Tuning a nanobody against the chemotaxis protein CheW

The nanobody covers a patch of CheW from Methanomicrobiales made up of the N-terminus, a short helix and neighboring strands, where exposed hydrophobic side chains lie among charged ones. Every structure here is a computer prediction, and every effect on binding is judged from those models rather than measured.

Target sequence: MHDVVEFALGKENYALDIEYAREIVEMMPITPIPRAPHYLKGIINLRGEITNILDINQMLGISASTEFGGKKIIILSPEACGGENIGIIVDDVYSVIQIHEADIEHLGDSITELSGYIKGILQVSGRGLTEKKDEKNLLIWIDIYRLLSDLLGE

Starting nanobody: QVKLQESGGGLVQPGESLTLSCAVSVRDFSKLLMGWYRQAPGKQREMVASITMSGRTRYLDSVKGRFTVSRDNTKNTVKLQMNSLKPEDTAIYYCNAREFRDGTISEYWGQGTQVTVSS

Numbering is sequential along each chain, not by an antibody scheme. All swaps are in the nanobody, and each trial is compared with the template, meaning the best design so far.

Trial 1, S54->I in CDR2, brings a large predicted loss. The serine rests against target M1 and hydrogen-bonds to target D3, with both side chain and backbone involved. Isoleucine yields no reliable model of the complex, probably because it puts a bulky hydrocarbon where the aspartate had a hydroxyl partner.

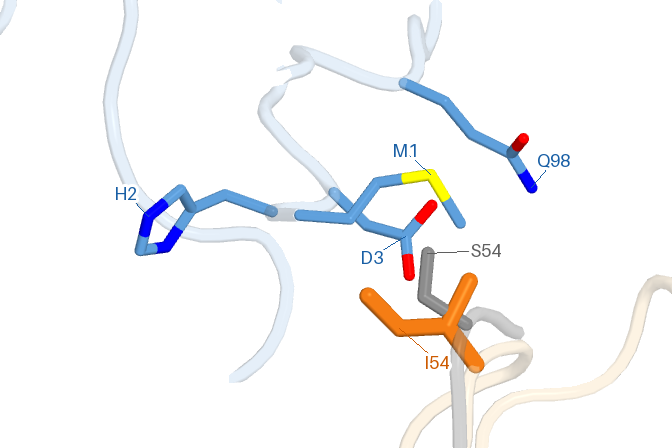
S54->I near target M1, H2 and D3, with the old side chain gray, the new one orange and target residues blue. Dashes in these pictures mark polar contacts in a single prediction; some don't hold up in repeat predictions, and the text doesn't count them.

Trial 2, L33->S/M53->H/R58->I, is strongly disfavored by the calculation. In the template, L33 of CDR1 touches target I18 and E19, M53 of CDR2 touches target D3 and I18, and R58 of CDR2 forms a salt bridge with target E19. The variant has no dependable pose. Losing both hydrophobic cover and a charge pair could explain that, but no single swap can be blamed.

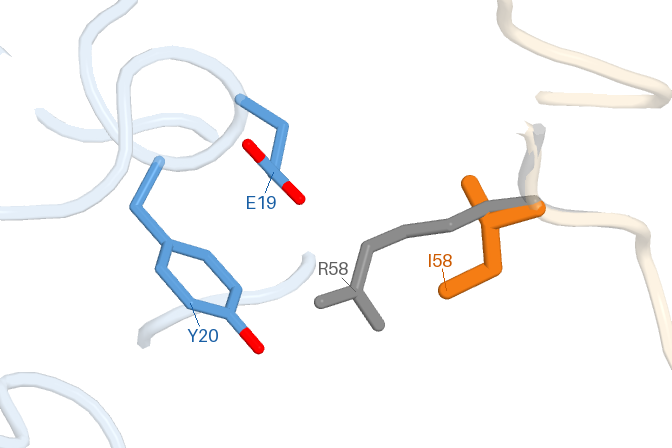
R58->I beside target E19 and Y20, with the variant laid onto the template's pose.

In trial 3, F100->Y in CDR3, predicted affinity decreases. Phenylalanine packs against target V96, while tyrosine also reaches target I24 and S95 and hydrogen-bonds to the S95 backbone. The extra contacts do not explain the loss, though burying a hydroxyl may cost more than the bond repays.

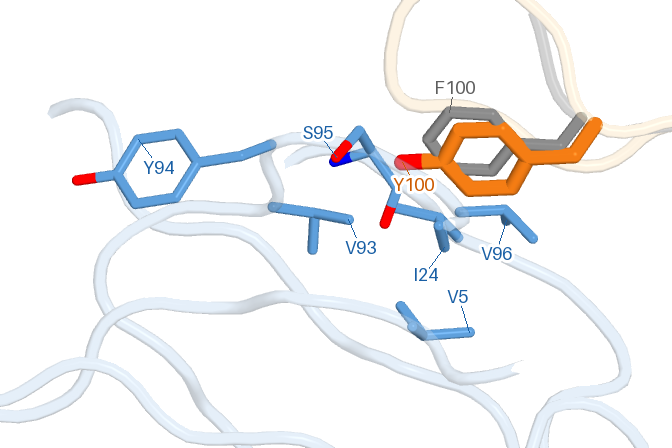
F100->Y among target I24, S95 and V96.

Trial 4 makes M53->P alone and gives a predicted gain. Proline keeps the contact with target D3 and gives up the one with target I18, so the benefit may come from stiffening CDR2 next to S54. This design becomes the template.

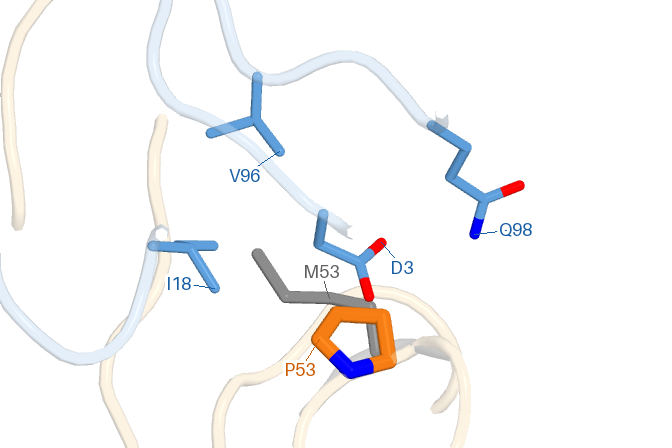
M53->P near target D3 and I18.

Trial 5, L33->Y/F100->L/T104->I, is expected to reduce affinity sharply. In the current template, F100 nestles among target V5, I24, V93, S95 and V96, L33 meets target I18 and E19, and T104 of CDR3 only grazes target I24. No convincing complex emerges. Leucine may underfill the ring's site, or tyrosine may crowd the helix, but the effects cannot be separated.

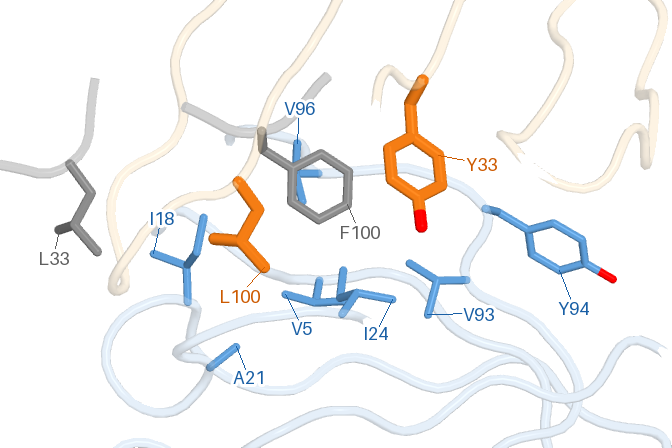
F100->L and L33->Y with target V5, I18, I24, V93 and V96.

With T104->L in trial 6, predicted affinity increases. Where threonine hardly reached the target, leucine lies across target I24, V25, E26 and K72, and the neighboring binder residue I105 gains a backbone-to-backbone hydrogen bond with target I24. A few contacts fade elsewhere, including binder L33 with target E19. The longer nonpolar side chain probably helps seat CDR3 along the strand, and L104 joins the template.

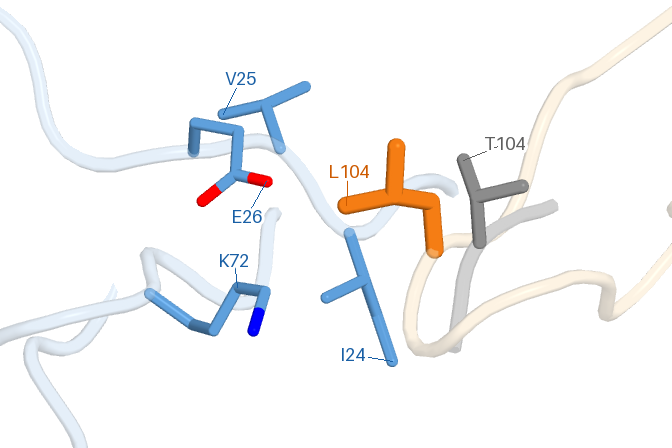
T104->L against target I24, V25, E26 and K72.

Trial 7, G103->Y in CDR3, produces a large predicted loss. Glycine sits just within reach of target I24, K72 and V93, whereas tyrosine leans on K72 alone. Binder F100 loses target V93 and S95 while picking up I18, and binder L104 loses target I24. In this sequence, the ring seems to displace its neighbors.

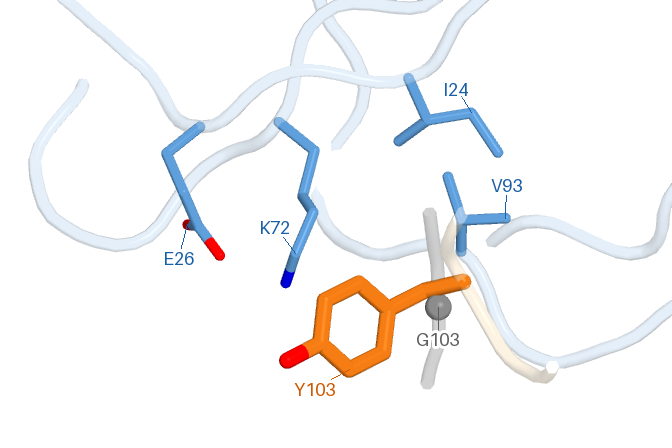
G103->Y near target I24, K72 and V93.

The calculation also strongly disfavors G103->V in trial 8. Glycine's light contacts give way to a complex that cannot be placed with confidence. A beta-branched residue may suit this loop's backbone poorly.

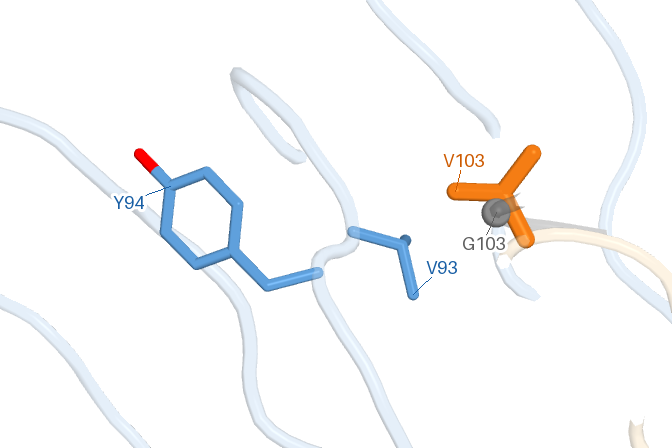
G103->V beside target V93 and Y94.

In trial 9, L33->F/P53->M/L104->S, predicted affinity decreases steeply. Phenylalanine makes fuller contact with target I18 and E19 than leucine did, and methionine adds target I18 and V96 to proline's D3 contact. Serine, however, only brushes target I24, and binder I105 loses its backbone hydrogen bond. Two earlier gains are undone together, so F33 cannot be judged alone.

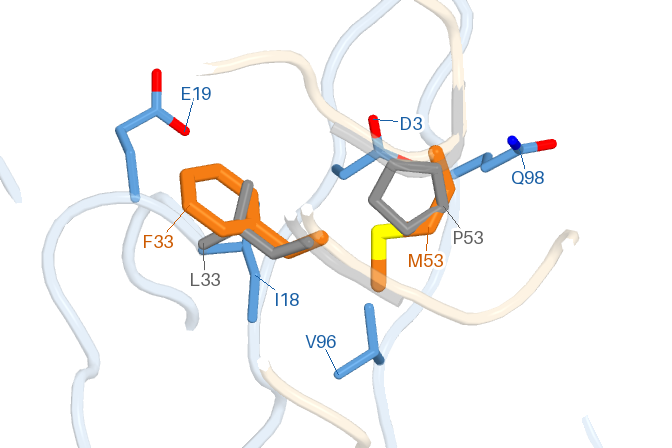
P53->M and L33->F near target D3, I18, E19 and V96.

Trial 10, G103->Y/I105->L/S106->T, all in CDR3, is favored by the calculation. Tyrosine now packs against target Y94, instead of K72 as in trial 7. L105 keeps isoleucine's contacts with target E23 and I24, including the backbone bond, and adds target I18 and A21. Position 106 has no consistent contact before or after. Binder L33 and F100 gain target I18 and I24 respectively, while binder R98 loses a bond to the target E19 backbone. Since Y103 alone was disfavored, its effect appears to depend on its neighbors. All three swaps enter the template.

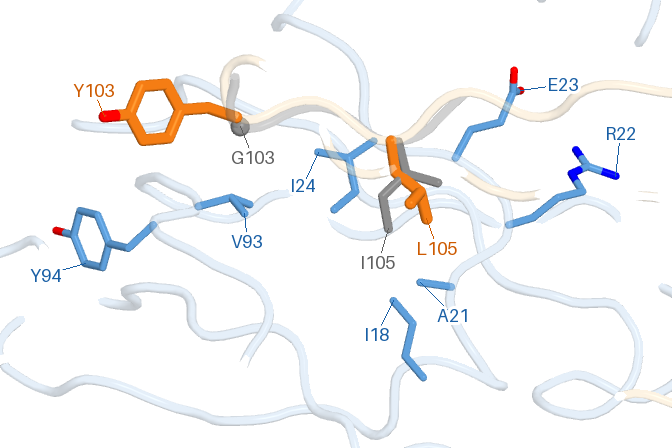
I105->L and G103->Y with target I18, A21, E23, I24 and Y94.

Trial 11, L105->F, is expected to reduce affinity greatly. Phenylalanine retains all of leucine's contacts and adds target R22, so the contacts alone do not account for the result. The rigid ring may simply fit less comfortably between helix and strand.

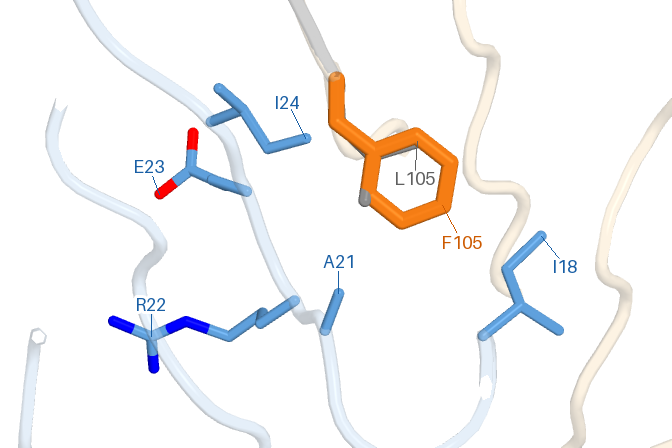
L105->F among target I18, A21, R22, E23 and I24.

For trial 12, P53->H/R56->T/F100->Y, the predicted loss is large. The swaps replace proline against target D3, a CDR2 arginine against target H2, and phenylalanine on the hydrophobic patch around target V96. No trustworthy pose results. Y100 was already disfavored alone, but the CDR2 changes may contribute too.

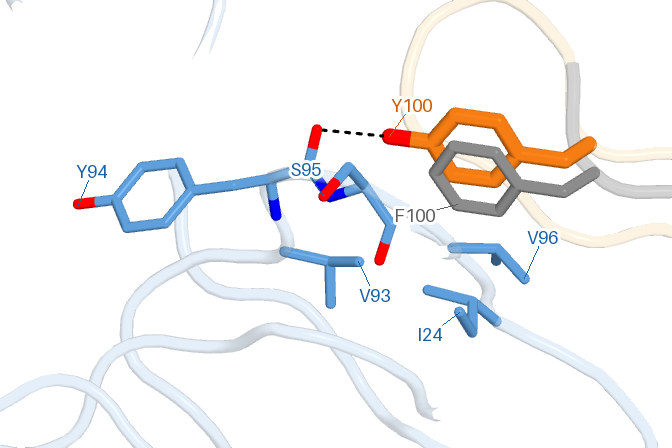
F100->Y near target I24, V93, S95 and V96.

Predicted affinity falls sharply in trial 13, L105->R. Leucine covers target I18, A21, E23 and I24, while arginine gives no credible complex. A long, charged side chain is probably a poor match for this largely nonpolar spot beside target R22.

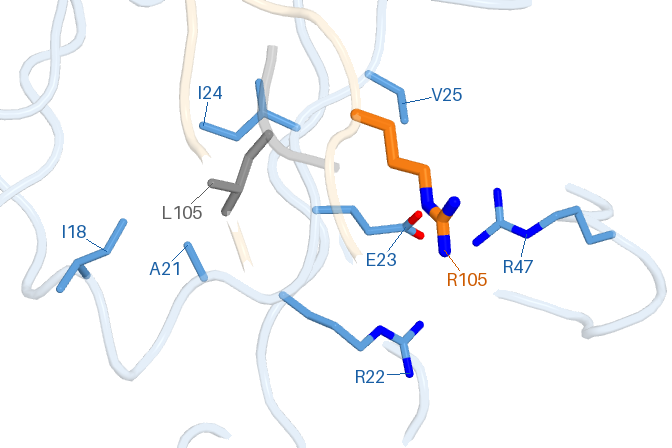
L105->R near target I18, A21, R22 and I24, with the variant laid onto the template's pose.

Trial 14, L33->I/Y103->G/L105->I, is disfavored by the calculation. Isoleucine at 33 still touches target I18, but glycine gives up target Y94, and isoleucine at 105 no longer reaches target I18 or A21. Binder F100 also loses target I24, and binder E107 approaches the like-charged target E23. This suggests that the Y103/L105 pair is useful, although the swap at 33 clouds the comparison.

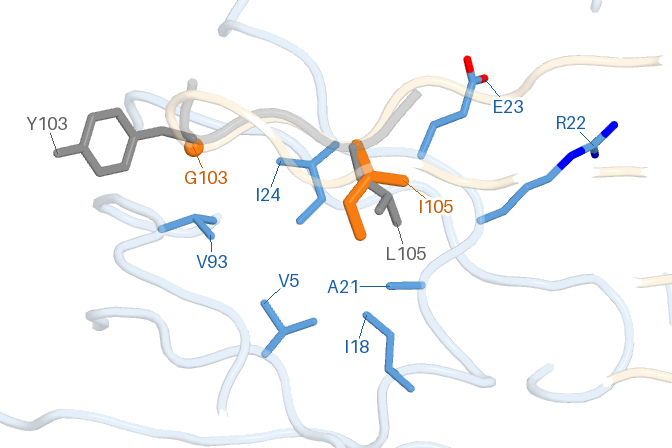
L105->I and Y103->G with target I18, A21, E23, I24 and V93.

Trial 15, P53->N/R56->Y/L104->D, carries a large predicted loss. The original residues contact target D3, target H2 and the target V25/E26/K72 patch respectively, and the variant's placement is uncertain. Aspartate would bring a negative charge near target E26, one plausible cause among three changes.

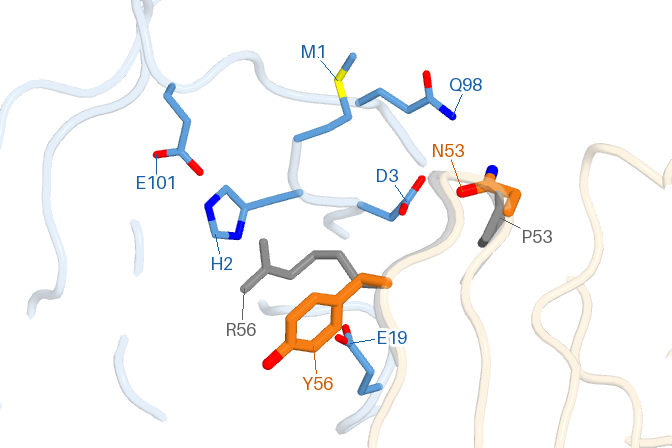
R56->Y and P53->N near target M1, H2 and D3, with the variant laid onto the template's pose.

In trial 16, R98->N in CDR3, predicted affinity decreases greatly. Arginine lies against target R22 and hydrogen-bonds to target S77 and the A21 backbone. Asparagine gives no reliable pose and is probably too short to bridge those partners.

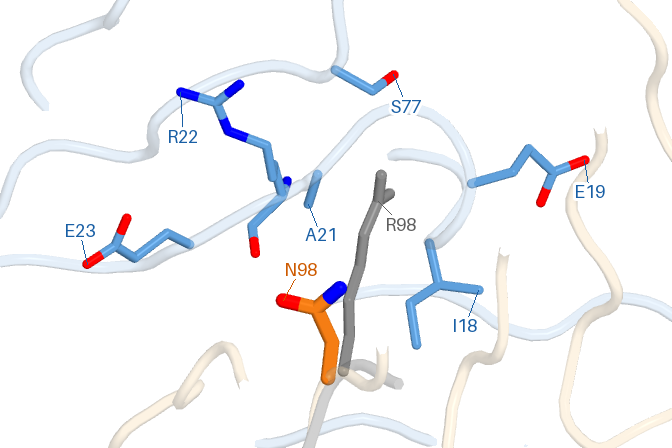
R98->N near target A21, R22 and S77.

The best design overall comes from trial 10 and carries M53->P/G103->Y/T104->L/I105->L/S106->T. Its interface is modelled with confidence, and its predicted affinity is far above that of the starting nanobody.

Final nanobody: QVKLQESGGGLVQPGESLTLSCAVSVRDFSKLLMGWYRQAPGKQREMVASITPSGRTRYLDSVKGRFTVSRDNTKNTVKLQMNSLKPEDTAIYYCNAREFRDYLLTEYWGQGTQVTVSS

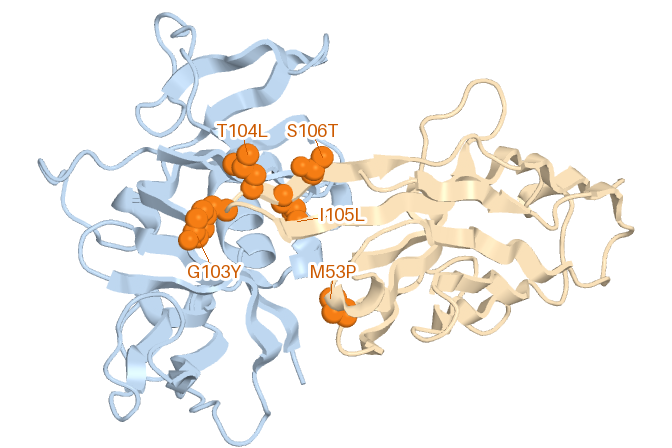
The final complex, with the target pale blue, the nanobody pale orange and side chains that differ from the start as orange spheres.

Against this target, the predictions favor two polar anchors flanking nonpolar packing. In CDR2, T52 and the small hydroxyl of S54 hydrogen-bond to target D3, with proline between them. In CDR3, the long R98 reaches target S77 and the A21 backbone. The packing works best with phenylalanine at 100 on target I24, V93 and V96, leucine at 104 over target V25, E26 and K72, and leucine at 105 between target I18 and I24, its backbone bonded to I24. Tyrosine at 103, against target Y94, is favored only in the company of L105 and T106.

The calculations argue against isoleucine at 54, a short side chain at 98, an added hydroxyl at 100, valine at 103, and an aromatic or positively charged residue at 105. Binder L33, R56 and R58 also touch the target, but they were changed only in combinations, so their individual needs remain open.